# Design review: a nanobody against a flavodoxin-like protein

A glutamate near the C-terminus of the target, a flavodoxin-like domain-containing protein from Lactobacillaceae, sits among hydrogen bonds from the starting nanobody's CDR2 loop. All structures and mutation effects here are computed predictions, not measurements.

Target: MDAIRYYSRTGNTEKLANMLGNQLKIEAKSIDTPLTGTVDRLYLGGGIYNLNVDERLKQFARNLDPKQVKEVFLFGTSGSLFTVGKQLTKILDQKHIKVAKDHLYLHGLMPKMGNINQHQQAEIKGFAKETVTE

Starting binder: EVQLLESGGGLVQPGGSLRLSCAASGFTFSDYSMSWVRQAPGKGPEWVSGITFRRGFAYYADSVKGRFTISRDNSKNTLYLQMNSLRAEDTAVYYCARKAPYGSSGYYDYRGQGTLVTVSS

Modelled complex:
């Protein structure tokens, strides 16, 4: 089965996670909700804050069980020089959890201020369709 | 060195068709999602179309949907844009762009020099 987990400090990543969930037909949940059962594809997302991924998102990644989670697809928002992908990929690689090359990062989102524009909406749809099993 | 070379632009009458090509080299083309972006005289860049790397899923701006078709041929390292039913507002320099995975200054880390499309009576 597939799952979406996110950490969102400003709401931008939550908005992205919910839109992705609508495309994938699965409910997006925060990292406070544990994974249950075997997860074939985990969509894991967060933003970059002060050039760093939040410690709670890092700890969630450190606690992932490679026998439970088969592959991770990273998503997020960024207005900085760093992305969720680099920091989380290092953690997941150390745990021998596969990280997909497919990723979704929306640049230029403002907290509480922006509608997701047409190009950003198309990126979400493309990523969802690209990564589904069928 | 990453290189993207657009071709196929030119002068065409309204209602006409053109096919743009983008020859890619210096990277594993099949690992990257690609886009077409255009810039009309005196305006900022406008995203036109994208195509994903894994399944080749194509997606379009509303202004071109139904008229333009993006495609790729990974065996030839080439991206295409078939443009039909061209209109004056399609006049622009068209750029092939590679989607950046990390740490670049935007959605794209490389683009070509562009090819000019002029739609005029």
């Amino acid at each position: 089965m597939d799952a979406i987990r996110y950490y969102s400090r400003t709401g931008n990543t939550e908005k992205l996670a919910n839109m992705l969930g609508n495309q994938l037909k699965i409910e997006a949940k925060s990292i406070d909700t544990p994974l249950t059962g075997t997860v074939d594809r985990l969509y894991l997302g967060g933003g970059i804050y002060n050039l760093n991924v939040d410690e709670r998102l890092k700890q969630f990644a450190r606690n992932l069980d490679p026998k439970q989670v088969k592959e991770v697809f990273l998503f997020g928002t960024s207005g900085s020089l760093f992305t969720v992908g680099k920091q989380l990929t290092k953690i997941l690689d150390q745990k021998h959890i596969k990280v997909a090359k497919d990723h979704l990062y929306l640049h230029g989102l403002m907290p509480k201020m922006g509608n997701i524009n047409q190009h950003q909406q198309a990126e979400i749809k493309g990523f969802a369709k690209e990564t589904v099993t069928e | 060195e990453v290189q993207l070379l657009e071709s196929g632009g030119g002068l065409v009458q309204p209602g006409g068709s053109l096919r743009l090509s983008c020859a890619a080299s210096g990277f594993t083309f099949s690992d990257y999602s690609m886009s077409w972006v255009r810039q009309a005289p005196g305006k900022g860049p406008e995203w036109v179309s994208g195509i994903t790397f894994r399944r080749g899923f194509a997606y379009y701006a509303d202004s071109v949907k139904g008229r333009f078709t993006i495609s790729r041929d990974n065996s030839k390292n080439t991206l295409y844009l078939q443009m039909n039913s061209l209109r004056a507002e399609d006049t622009a320099v068209y750029y092939c762009a590679r989607k950046a995975p990390y740490g670049s200054s935007g959605y794209y880390d490389y683009r070509g020099q562009g090819t000019l499309v002029t739609v005029s009576s």

Numbering is sequential along each chain, and all mutations are in the binder.

## F53R, P101Y, G103V

F53 rests against target K101 and D102, while P101 and G103 only graze the surface. The variant is predicted to bind more tightly than the start and becomes the current lead. R53 forms a salt bridge with target D102, replacing one from binder R54. Y101 reaches target K101, and V103 meets target L81. Charge pairing and fuller packing may both contribute.

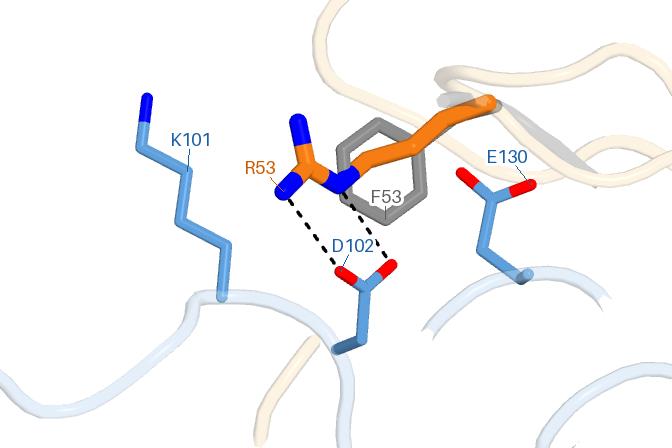
F53R beside target K101, D102 and E130, with the old side chain gray, the new one orange and the target blue. Here and below, any dashes link polar atoms that lie close in one sampled model; the discussion ignores those that don't recur across predictions.

## R55Y, Y59G, Y108P

R55 lies against target E130 and T133, Y59 covers target A122 and E123, and Y108 skims target H119. Modelling suggests that recognition is essentially unaffected, so the current lead stays. Y55 reaches target E134, while G59 gives up most of its packing. The changes may be individually minor, or may cancel.

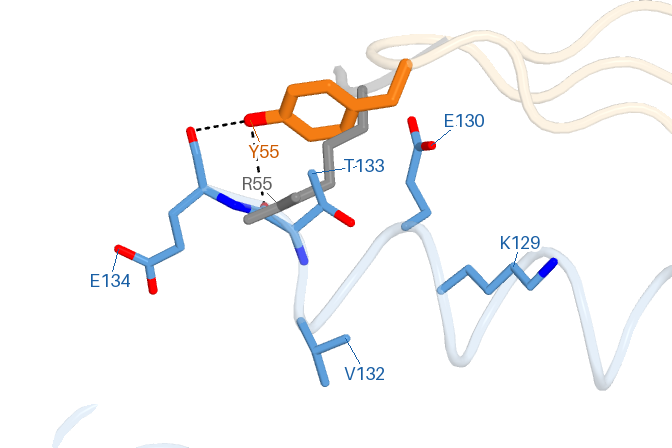
R55Y near target E130, T133 and E134.

## R53M, R54N, V103G

R53 pairs with target D102, R54 hydrogen-bonds to target E130, and V103 touches target L81. With these mutations, predicted binding ends up worse. The binder shifts, and although N54 hydrogen-bonds to target D102, the salt bridge and valine packing disappear, plausibly explaining the decline.

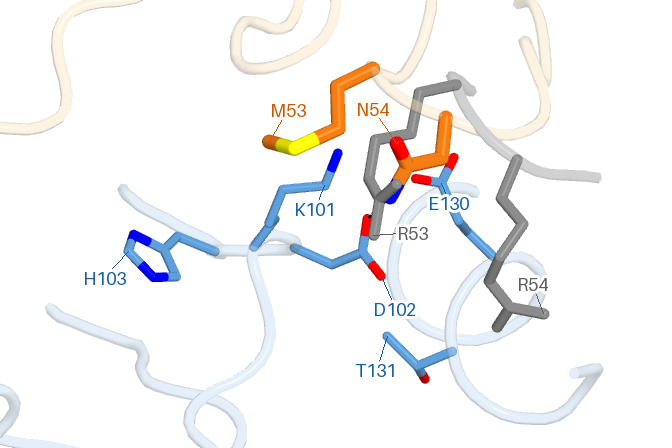
R53M and R54N near target K101, D102 and E130.

## R53K, R55N, S104H

R53 pairs with target D102, R55 bonds to the backbone of target V132, and S104 to that of target S80 and L81. The computed outcome is a loss of binding. K53 keeps the salt bridge, but N55 and H104 trade those backbone bonds for other contacts, and binder D31 loses its salt bridge to target K101. Conserving charge at position 53 seems insufficient to offset this.

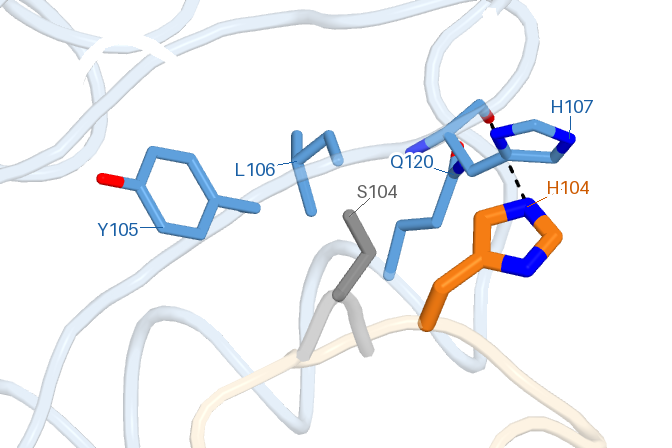
S104H near target H107 and Q120, with the old binder laid onto the new pose.

## F57H, Y101F, V103S

The original residues rest on target K129, K101 and L81, respectively. These mutations should make binding far weaker, according to the prediction. No reliable pose emerges, so reduced hydrophobic packing is only a possible cause.

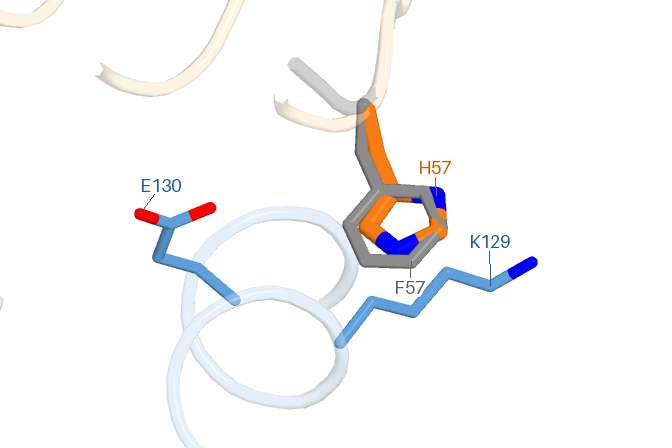
F57H near target K129 and E130, with the variant laid onto the earlier pose.

## T52N, S104W

T52 hydrogen-bonds to target E130, and S104 nestles among target S80, L81, Y105 and H107. The result is predicted to be a much looser binder than the current lead. Its placement is uncertain; tryptophan may be too bulky here, but T52N could also be responsible.

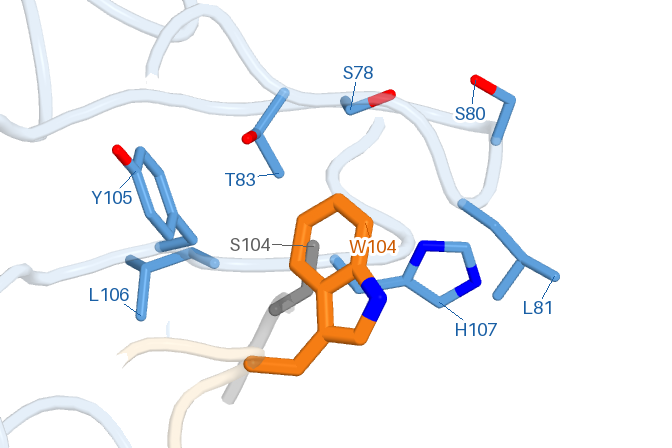
S104W among target S80, L81, Y105 and H107.

## R53S, V103S

R53 pairs with target D102, and V103 leans on target L81. The model suggests that the serines hinder recognition. S53 offers a hydrogen bond in place of a salt bridge, and S103 hardly reaches the leucine. Both are probably poorer partners.

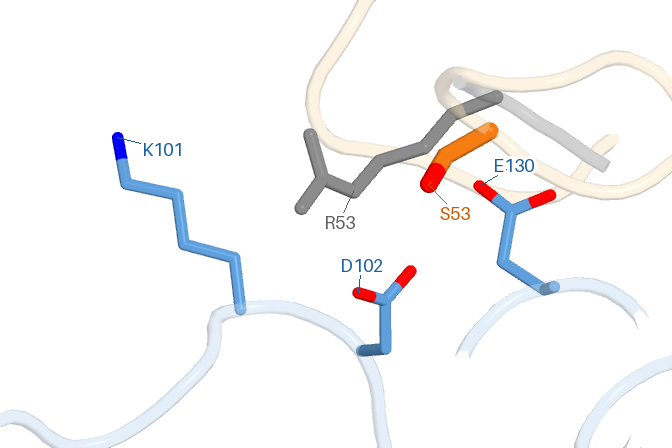
R53S near target K101, D102 and E130.

## Y102L, V103Q, S105W

Y102 covers target G85 and K86, V103 meets target L81, and S105 hydrogen-bonds to target Y105 and E123. Here, modelled binding ends up far worse. The binder cannot be placed confidently. Tryptophan might obstruct backbone pairing with the target strand, though its effect is not isolated.

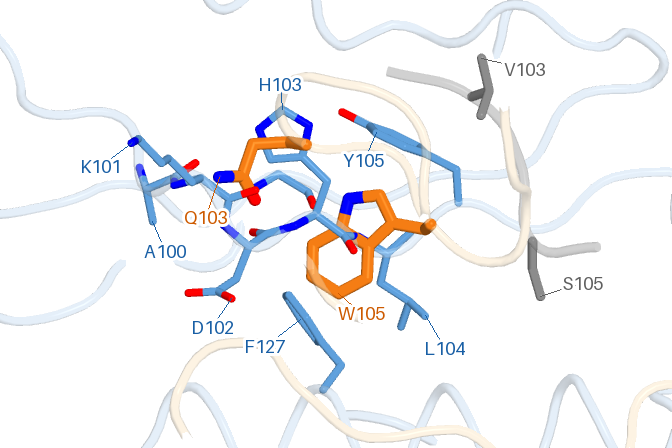
S105W and V103Q near target H103, L104 and Y105, with the variant laid onto the earlier pose.

## R53H, V103S

R53 contacts target K101 and D102, while V103 contacts target L81. The outcome is a predicted loss of binding. Both replacements make only glancing contact. Binder R54 takes over the salt bridge to target D102, apparently without making up the difference.

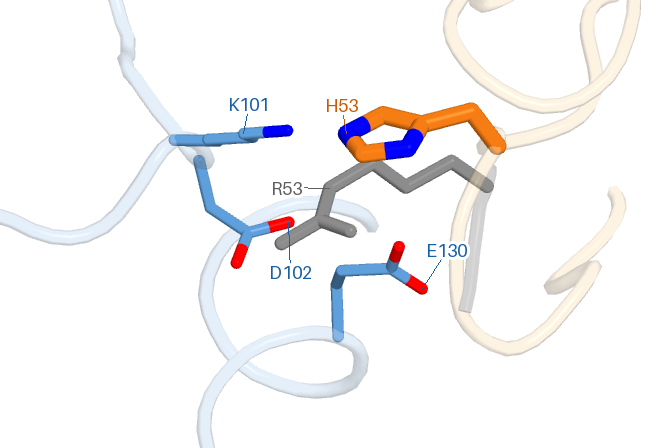
R53H near target K101, D102 and E130.

## Y102L, Y108H

Y102 lies over target G85 and K86, and Y108 brushes target H119. These mutations are expected to weaken binding. L102 loses that packing, H108 has no stable partner, and binder S104 loses its bonds to target S80 and L81. The ring at 102 may help position CDR3.

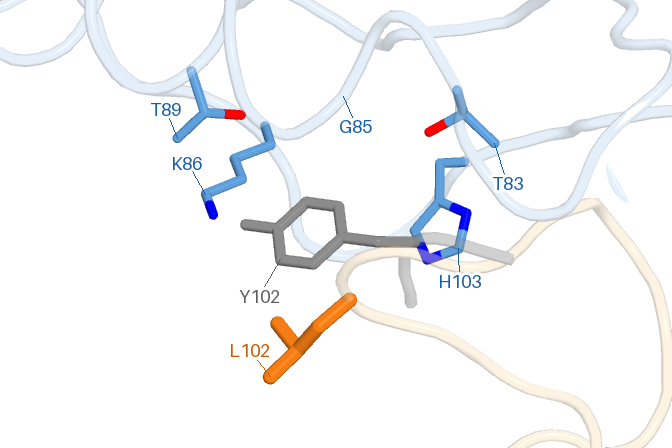
Y102L near target G85, K86 and H103.

## Y101F, S105P

Y101 rests on target K101, while S105 bonds to target E123 and the backbone of target Y105. The variant is modelled as a looser binder than the current lead. F101 keeps its packing, but P105 makes neither bond. Proline, lacking both an amide hydrogen and a hydroxyl, is the likelier cause.

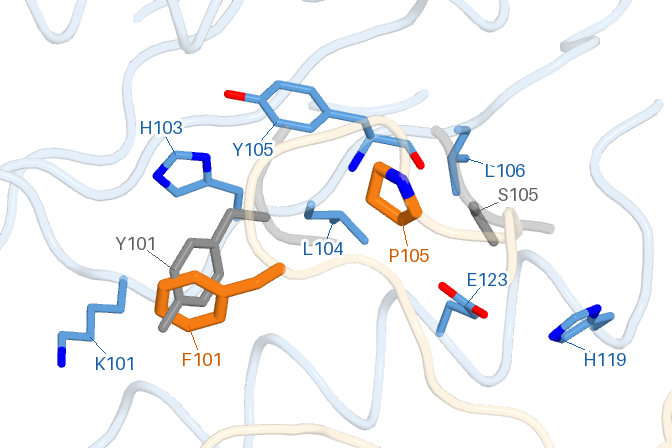
S105P and Y101F near target K101, Y105 and E123.

## T52I, Y101F, Y102K

T52 bonds to target E130, Y101 touches target K101, and Y102 covers target G85 and K86. Modelling suggests that these mutations severely hinder recognition. No dependable pose is available to explain why. Isoleucine lacks threonine's hydroxyl, and lysine could be repelled by target K86.

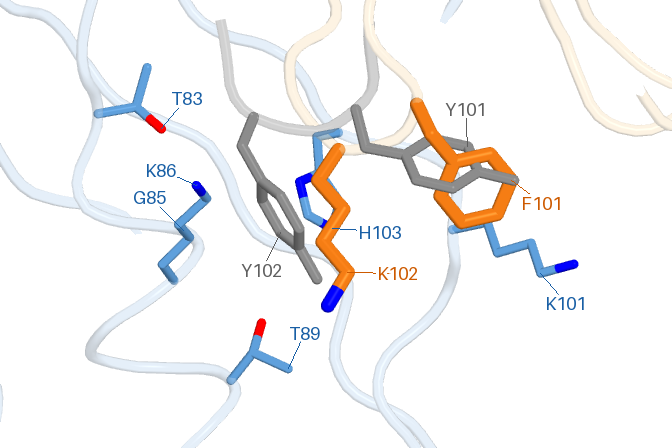
Y102K and Y101F near target K86 and K101, with the variant laid onto the earlier pose.

## R53G, R54K, K99S

R53 and K99 form salt bridges with target D102 and E123, respectively, and R54 bonds to target E130. In the prediction, this variant ends up binding worse. K54 retains a backbone bond, but both bridges vanish, suggesting that these acidic target residues favor positive partners.

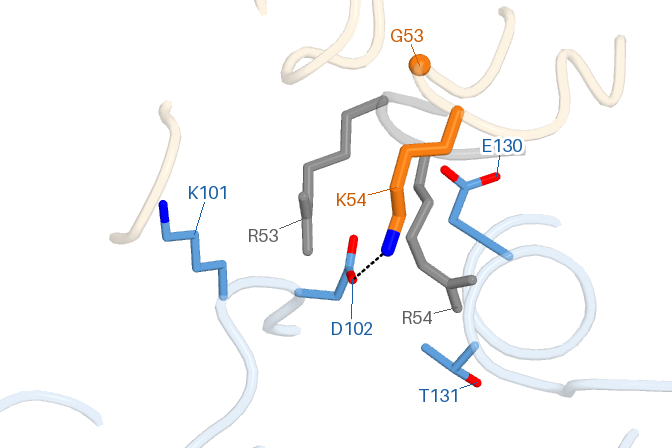
R54K and R53G near target D102 and E130.

## D31G, Y59I, Y107M

D31 pairs with target K101, Y59 covers target A122 and E123, and Y107 touches target L81 and H107. The computed outcome is a gain in binding, making this the current lead. G31 bonds to target K101 through its backbone, I59 keeps the helix contacts, and M107 stays on target L81. Aliphatic side chains may fit better, but the contacts do not clearly explain the gain.

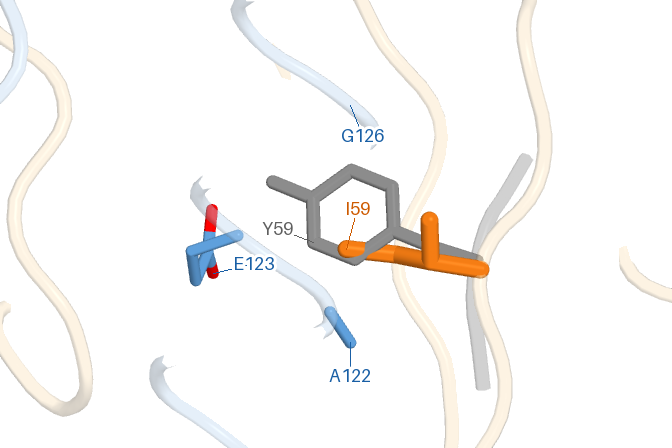
Y59I near target A122, E123 and G126.

## G31D, A100G

G31 makes a backbone hydrogen bond to target K101, and A100 has no lasting contact. These mutations are expected to tighten binding, and the variant becomes the current lead. D31 restores the salt bridge, and binder Y102 regains contact with target T83, G85 and K86. G100 may let CDR3 settle, though the two effects cannot be separated.

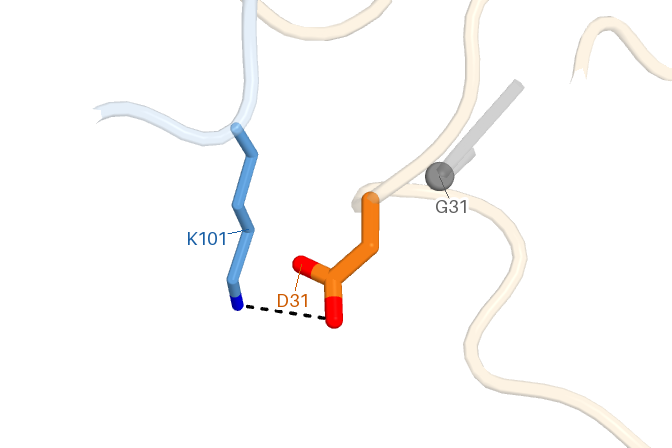
G31D beside target K101.

## I59Y, Y108F

I59 sits on target A122 and E123, while Y108 grazes target H119. The result is predicted to bind far more loosely than the current lead. Y59 keeps the same partners and F108 has none, but binder Y60 and D62 lose their bonds to target Q118. Earlier leads accommodate Y59, so the size of the drop is poorly explained and may depend on context.

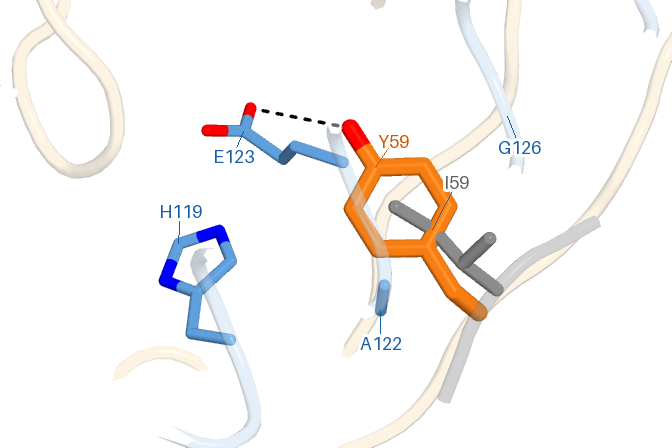
I59Y near target H119, A122 and E123.

## F57I, Y102E, S105T

F57 spans target K125, G126 and K129, Y102 covers target G85, K86 and H103, and S105 pairs with target Y105. The model suggests that this combination hinders recognition. T105 keeps its pairing and adds contacts, but I57 leaves target K125 and G126, and E102 retains only target K86. Losing aromatic coverage probably outweighs the additions.

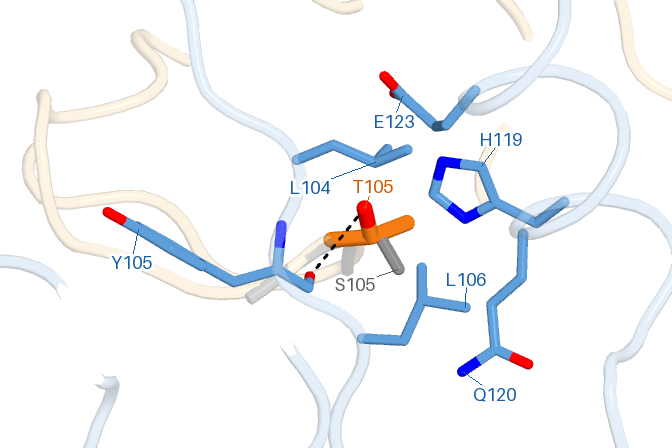
S105T near target Y105, H119, Q120 and E123.

## The design with F53R, Y59I, A100G, P101Y, G103V and Y107M

The best design is the lead obtained with G31D and A100G. It has a confidently modelled interface and is predicted to bind far better than the start.

Final binder: EVQLLESGGGLVQPGGSLRLSCAASGFTFSDYSMSWVRQAPGKGPEWVSGITRRRGFAIYADSVKGRFTISRDNSKNTLYLQMNSLRAEDTAVYYCARKGYYVSSGMYDYRGQGTLVTVSS

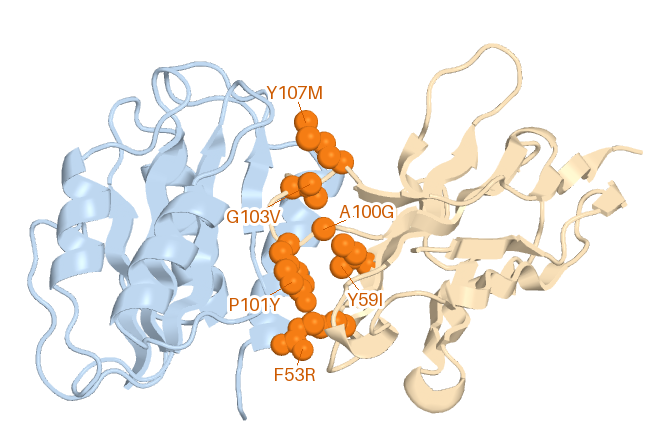
The final complex, with the target pale blue, the binder pale orange and side chains that differ from the start as orange spheres.

The predictions favor complementary charges: binder D31, R53 and K99 opposite target K101, D102 and E123. They also favor keeping the hydrogen bonds from T52, R54 and R55 around target E130. Packing comes from aromatics at binder positions 57, 101 and 102, from I59 on the target helix, and from V103 and M107 on target L81. Small residues at binder positions 104 and 105 appear to suit the close approach to the target strand.

The predictions disfavor variants that replace binder T52, R53 or Y102, make position 103 polar, or put bulky residues at 104 or 105, or proline at 105. Because every variant combines mutations, these individual preferences remain inferences.